# Editing a minibinder against a Spiroplasma nuclease

The target is a putative pre-16S rRNA nuclease from Spiroplasma, and the binder is a helical protein of 69 residues.

Target sequence: MKYLAIDLGSKTLGLARGTGLIASPWKTLRFKENDFDQALQGLLLAIKEYQPDEIILGYPLNMNGSIGESAETVLQFKKMLEEKIDSEIAIVLLDERRTTFSANQVLIAADLSRKARKEKKDQVAATIILQTYFDKINFQKQRKEEDNDK

Starting design: NLEELESERYDLIIMLLFVGRAYNFQQREVGGKFSPKEMRAIMRERRRSVKRIGEVTAEIAEAKRELAQ

Predicted complex (target, then binder):
Amino acid sequence: MKYLAIDLGSKTLGLARGTGLIASPWKTLRFKENDFDQALQGLLLAIKEYQPDEIILGYPLNMNGSIGESAETVLQFKKMLEEKIDSEIAIVLLDERRTTFSANQVLIAADLSRKARKEKKDQVAATIILQTYFDKINFQKQRKEEDNDK
Amino acid sequence: NLEELESERYDLIIMLLFVGRAYNFQQREVGGKFSPKEMRAIMRERRRSVKRIGEVTAEIAEAKRELAQ
């Protein structure tokens, strides 16, 4: 099963991919600020290349759980994406409040130069999203197996 | 080129951090276990990444030597 995670920014899409155990950074797609039609066109090419079974879209809720401007933008982008892709491809929103570390913490731990950290930040943010999702589904799989064994 | 090689090396280092995290998840989660097959897949990814880092590092060194000529 092939997974694609997306970190949607105002000028960038951070992309990560994996098969359910280990998330890895893939690439950053750049677009004119707030041109989400251009963002979508670049993303559709990446989807065609990778052919994911599931797409994980970061969902930046406010810490109190309310929907802010960034979360509204993600919801709108999700609708645009659903209109253009195979309906068999599931799109899952991942609540970013549940991540336990930031892209900057990962980049510092990897000892990247300041320039490299700026270049990789969006891909790492997407990788954190995808790895958080993998941890969640693997934990849920274990709980199901324990319940069935009873 | 050198820029592409350096970018690939950074991506591999980042991936190894996530491989390490997946391994630590296996060690720290009570009852949260990968199957033996899943553990073999994780360790295979680690070995592949370590090997490729070595290859890319050697390619970077060669590219730098050529530029110094």

The binder's first helix lies across the target, setting I14, L17 and F18 against a largely nonpolar surface that includes target V106, A109, V124 and I128. On either side, binder D11 and R21 form salt bridges with target K120 and D135, respectively. The binder's loop and second helix reach target L21, I22 and the helical stretch around N138 and Q142.

All structures and changes in binding described here are computed, not measured. Each variant is compared with the parent sequence, the best design up to that point.

## F18->M

This variant comes out ahead in the prediction and becomes the parent sequence. Methionine keeps the ring's contacts with target V106, T127 and Q131 but gives up F101 and I128, while binder R21 gains a hydrogen bond to target T132. A flexible side chain may let its neighbours settle more comfortably.

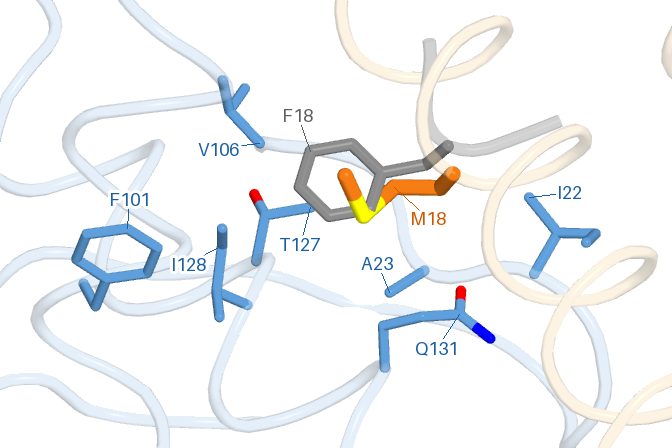
F18->M, with the old side chain gray, the new one orange, and target residues including V106, T127 and Q131 blue. Each close-up shows one of several predicted models, with close polar atoms joined by dashes; some don't hold up in repeat predictions, and the text doesn't count them.

## Y10->R + L17->P + F25->A

The combination is predicted to be severely damaging. The original residues touch target L112, A109 and F139, among others, whereas the variant cannot be placed reliably. Proline may disrupt the first helix, though its effect is not isolated.

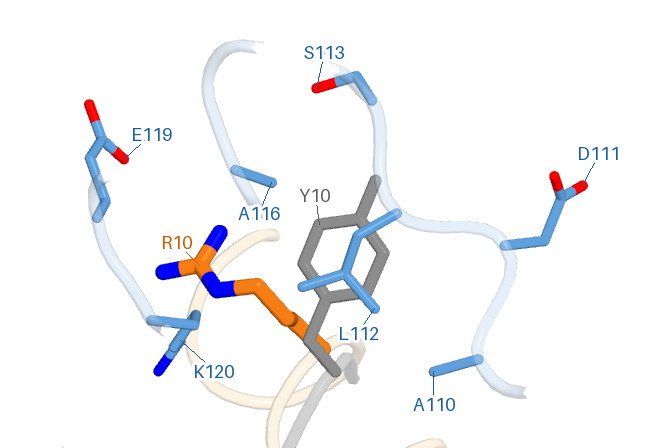
Y10->R, overlaid on the parent's pose, near target L112 and A116.

## Y10->F + M15->S + A22->F

These edits fall far behind in the prediction. In the parent sequence, Y10 meets target L112 and A116, M15 meets target S24, and A22 only grazes the surface. The variant has no dependable pose, so contacts cannot explain the loss.

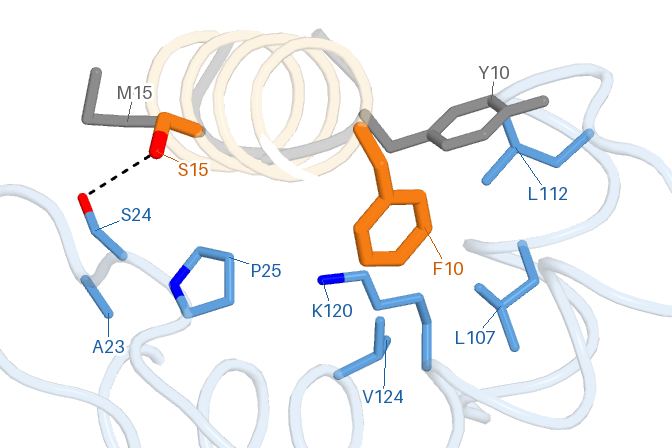
Y10->F and M15->S near target S24, P25 and L112.

## Y10->A + F34->M

This pair is predicted to be advantageous and is carried forward. Alanine retains target L112 but loses A116, and methionine brushes target Q142, where the parent's F34 has no steady partner. Neither edit can be credited alone, but a ring at binder position 10 appears dispensable.

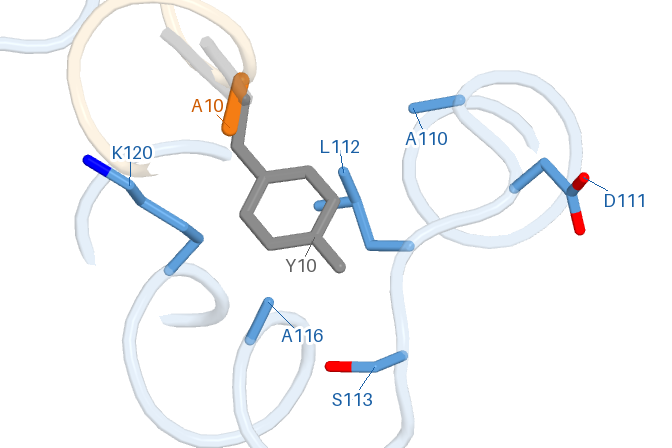
Y10->A beside target L112 and A116.

## F25->R + V30->Y

The variant comes out behind in the prediction. Arginine gives up target F139 and forms a salt bridge with D135, while tyrosine touches both. Binder E38 loses its bridge to target K141. The new charge pair may not repay the lost contacts.

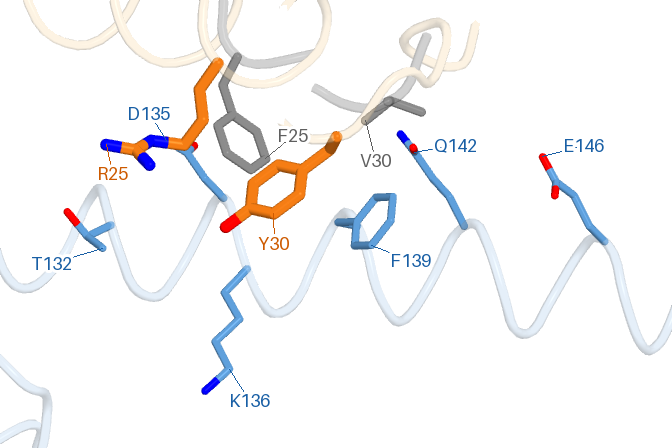
V30->Y and F25->R near target D135 and F139.

## S7->D + F25->R

Here the predicted damage is large. Aspartate turns a hydrogen bond with target K120 into a salt bridge, while arginine loses target F139 and rests against D135 without bridging it. Binder L17 and E38 also lose contacts. F25->R now features in successive losses, which casts suspicion on it without proving it responsible.

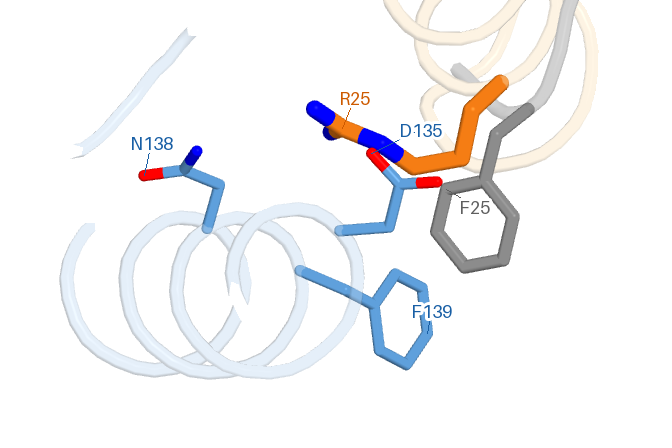
F25->R beside target D135, N138 and F139.

## E38->L

This single edit comes out far ahead in the prediction and joins the parent sequence. Glutamate's salt bridge to target K141 and hydrogen bond to Q142 give way to leucine lying against N138 and Q142. Binder Q26 gains a hydrogen bond to the backbone of target D135, and binder E29 reaches target F139.

Exposed salt bridges compete with water and often contribute little. Leucine plausibly does more by covering the carbon portions of these polar target side chains.

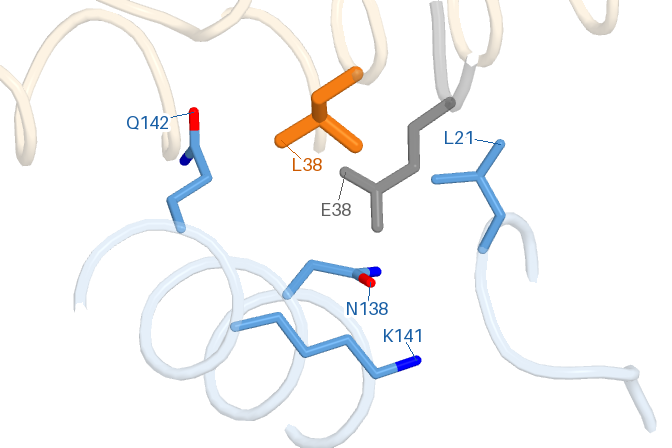
E38->L among target N138, K141 and Q142.

## I13->L + V30->M + S49->I

Together these are predicted to be advantageous, and all are kept. Methionine holds on to target F139 and extends to Q142. Binder L13 touches target A110 more lightly than isoleucine does, and binder I49 just reaches target I22. Methionine's length may help, but the gain belongs to the set.

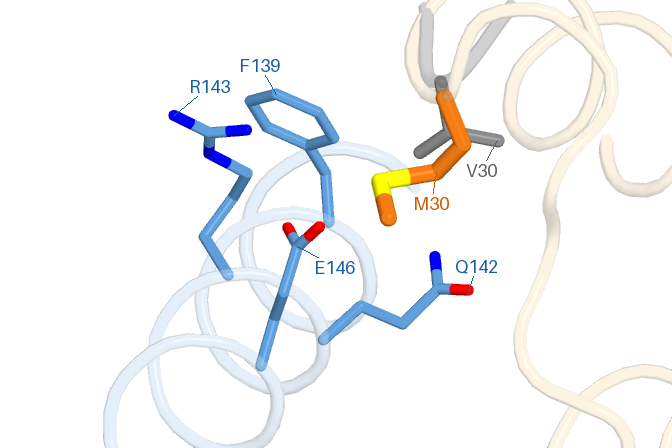
V30->M near target F139 and Q142.

## M15->V + E45->Q

The prediction is essentially level, so the parent sequence stays. Valine still meets target S24, and glutamine still meets target I22, suggesting that neither methionine's length nor glutamate's charge is essential here.

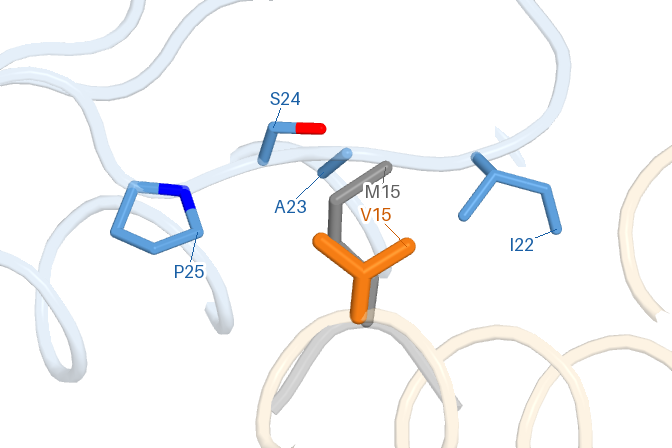
M15->V beside target S24 and P25.

## F25->L + Q26->F

This pair is predicted to be damaging. Leucine preserves contact with target D135. Phenylalanine lies against target D135, N138 and F139 but cannot make glutamine's hydrogen bonds to the D135 backbone and Q142. Binder L38 also loses target N138 and Q142, perhaps crowded out by the ring.

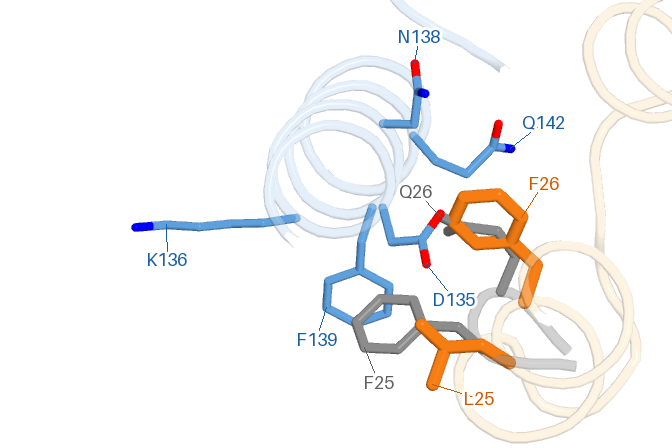
Q26->F and F25->L near target D135, N138 and F139.

## L17->S

Serine is predicted to be tolerated, but is not adopted. Leucine spans target V106, A109 and A110, whereas serine only skims V106, and binder R21 loses its salt bridge. Closer contact between binder L13 and target A110 may compensate.

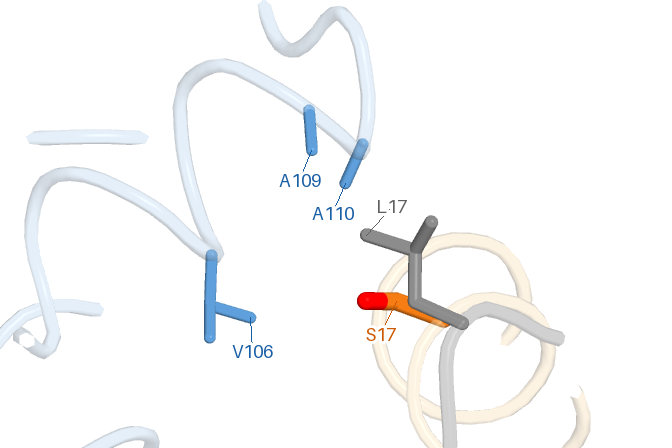
L17->S facing target V106, A109 and A110.

## M30->I + A41->P

The prediction puts this variant behind. Isoleucine keeps target F139 but loses Q142, as do binder Q26, S35 and L38. Proline, like alanine, hardly reaches target L21. Shorter reach at position 30 or strain from proline in the second helix could be responsible.

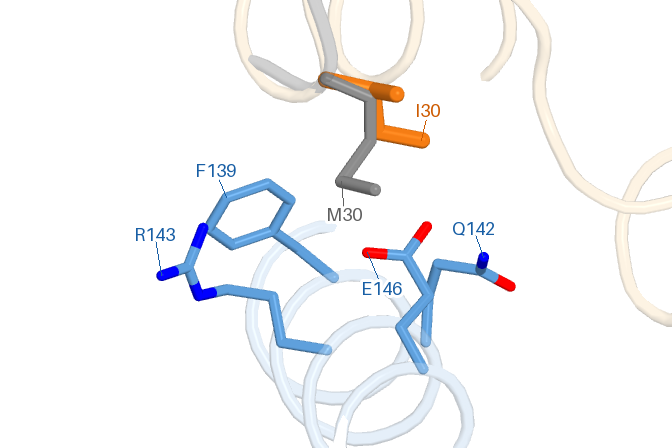
M30->I near target F139 and Q142.

## D11->W + M18->Y + R21->Q

These edits are predicted to be highly damaging, and no reliable pose emerges. They remove the charges that pair with target K120 and D135 and put a bulky ring where methionine meets target F101, V106, T127 and Q131. Their separate costs are unknown.

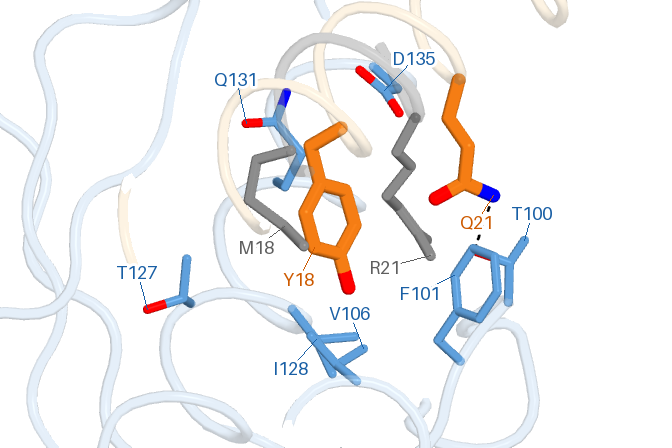
M18->Y and R21->Q near target F101, Q131 and D135.

## E3->L

The variant draws level in the prediction and is not kept. Leucine removes a like-charge encounter with target E119 but finds no lasting contact. Repulsion so near the binder's end probably costs little.

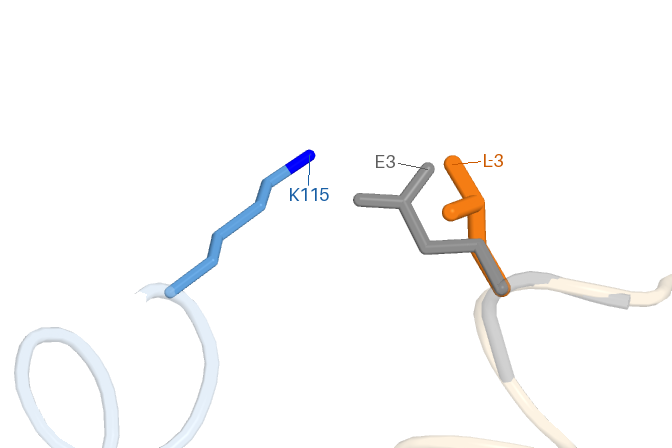
E3->L with target K115.

## I14->V

Valine is predicted to be tolerated, leaving the parent sequence in place. It retains target P25 and V124 and exchanges K120 for V106, so a smaller nonpolar group seems sufficient. Binder R21 again loses its bridge to target D135 without evident penalty.

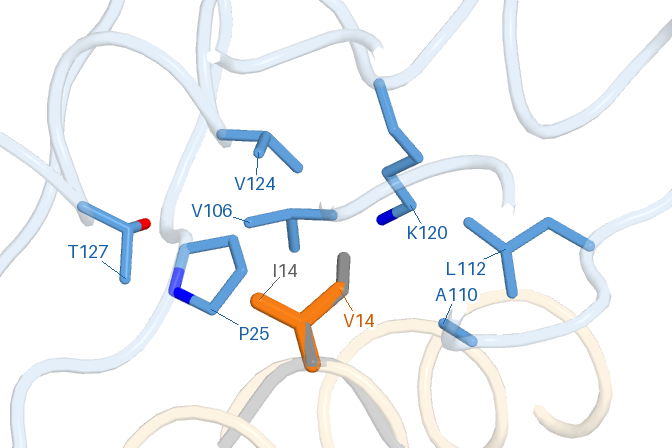
I14->V among target P25, V106, K120 and V124.

## A22->L + Q26->N + L38->S

This set comes out far behind in the prediction. Binder L22 gains target L21, but the shorter N26 and S38 have no steady contacts. Losing their hold on target D135, N138 and Q142 is a likely explanation.

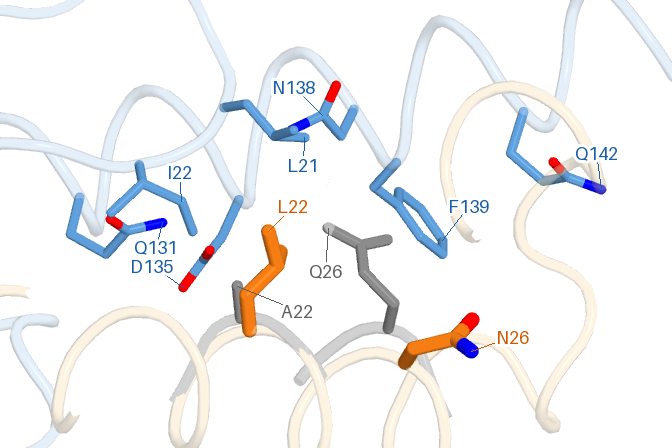
A22->L and Q26->N near target L21, D135 and Q142.

## M15->G + L17->M + A22->Y

Heavy damage is predicted for this combination. Methionine keeps leucine's partners and tyrosine settles against target L21, I22 and D135, but glycine loses target S24. Binder Q26 and L38 both let go of target Q142. Glycine may loosen the helix, or tyrosine may shift its seating.

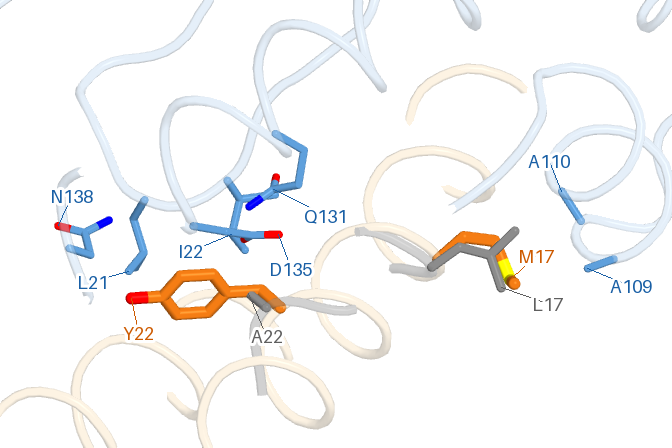
L17->M and A22->Y near target L21, I22, A109 and D135.

## A22->F + I42->L

The pair is predicted to be tolerated, and the parent sequence stands. Phenylalanine reaches target L21, I22, D135 and N138, while binder position 42 switches from target L21 to I22. There seems to be room for a ring in this setting, though the extra contact brings no net gain.

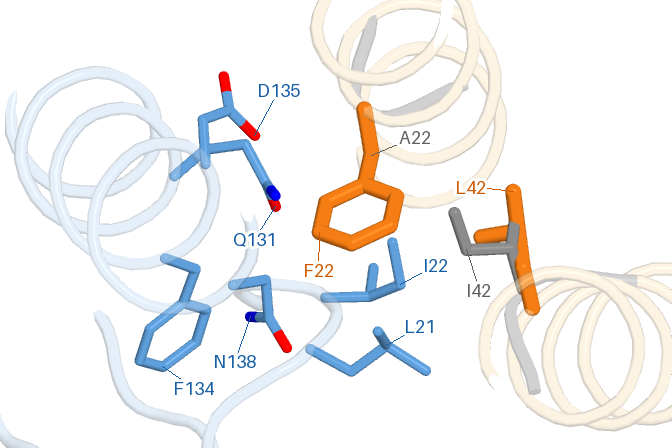
A22->F and I42->L among target L21, I22, D135 and N138.

## The final design and what the target wants

The best design carries Y10->A + I13->L + F18->M + V30->M + F34->M + E38->L + S49->I. It comes out far ahead of the start in the prediction, with a confidently modelled interface.

Final sequence: NLEELESERADLLIMLLMVGRAYNFQQREMGGKMSPKLMRAIMRERRRIVKRIGEVTAEIAEAKRELAQ

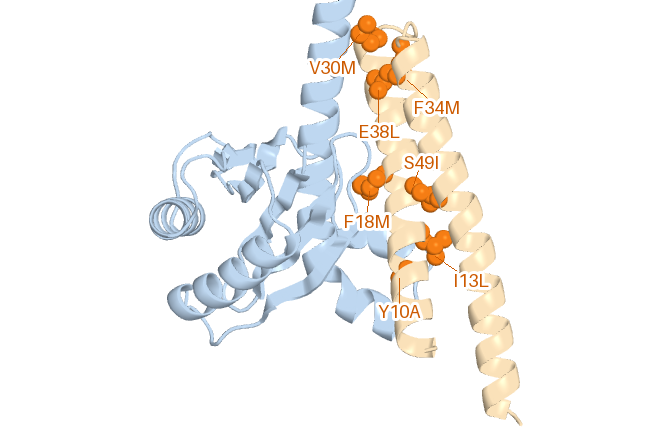
The final complex, with the target pale blue, the binder pale orange, and side chains that differ from the start as orange spheres.

The predictions favor a binder that fits closely along the target helix from D135 to Q142. The clearest preference is leucine over glutamate at binder position 38. Grouped edits also point to a hydrogen-bonding glutamine at 26 and a long, nonpolar methionine at 30.

Around target V106 and V124, they favor flexible methionine over phenylalanine at binder position 18 and accept isoleucine or valine at 14. Binder D11 and R21 are reasonable polar anchors to keep, although the R21 salt bridge itself appears dispensable. Positions 3, 15, 17 and 45 allow some latitude, and 10 can be small.

Combinations that place proline or glycine within the binder's helices, put arginine at 25, or strip the hydrogen bonds from 26 all fare worse in the predictions and are the ones to avoid.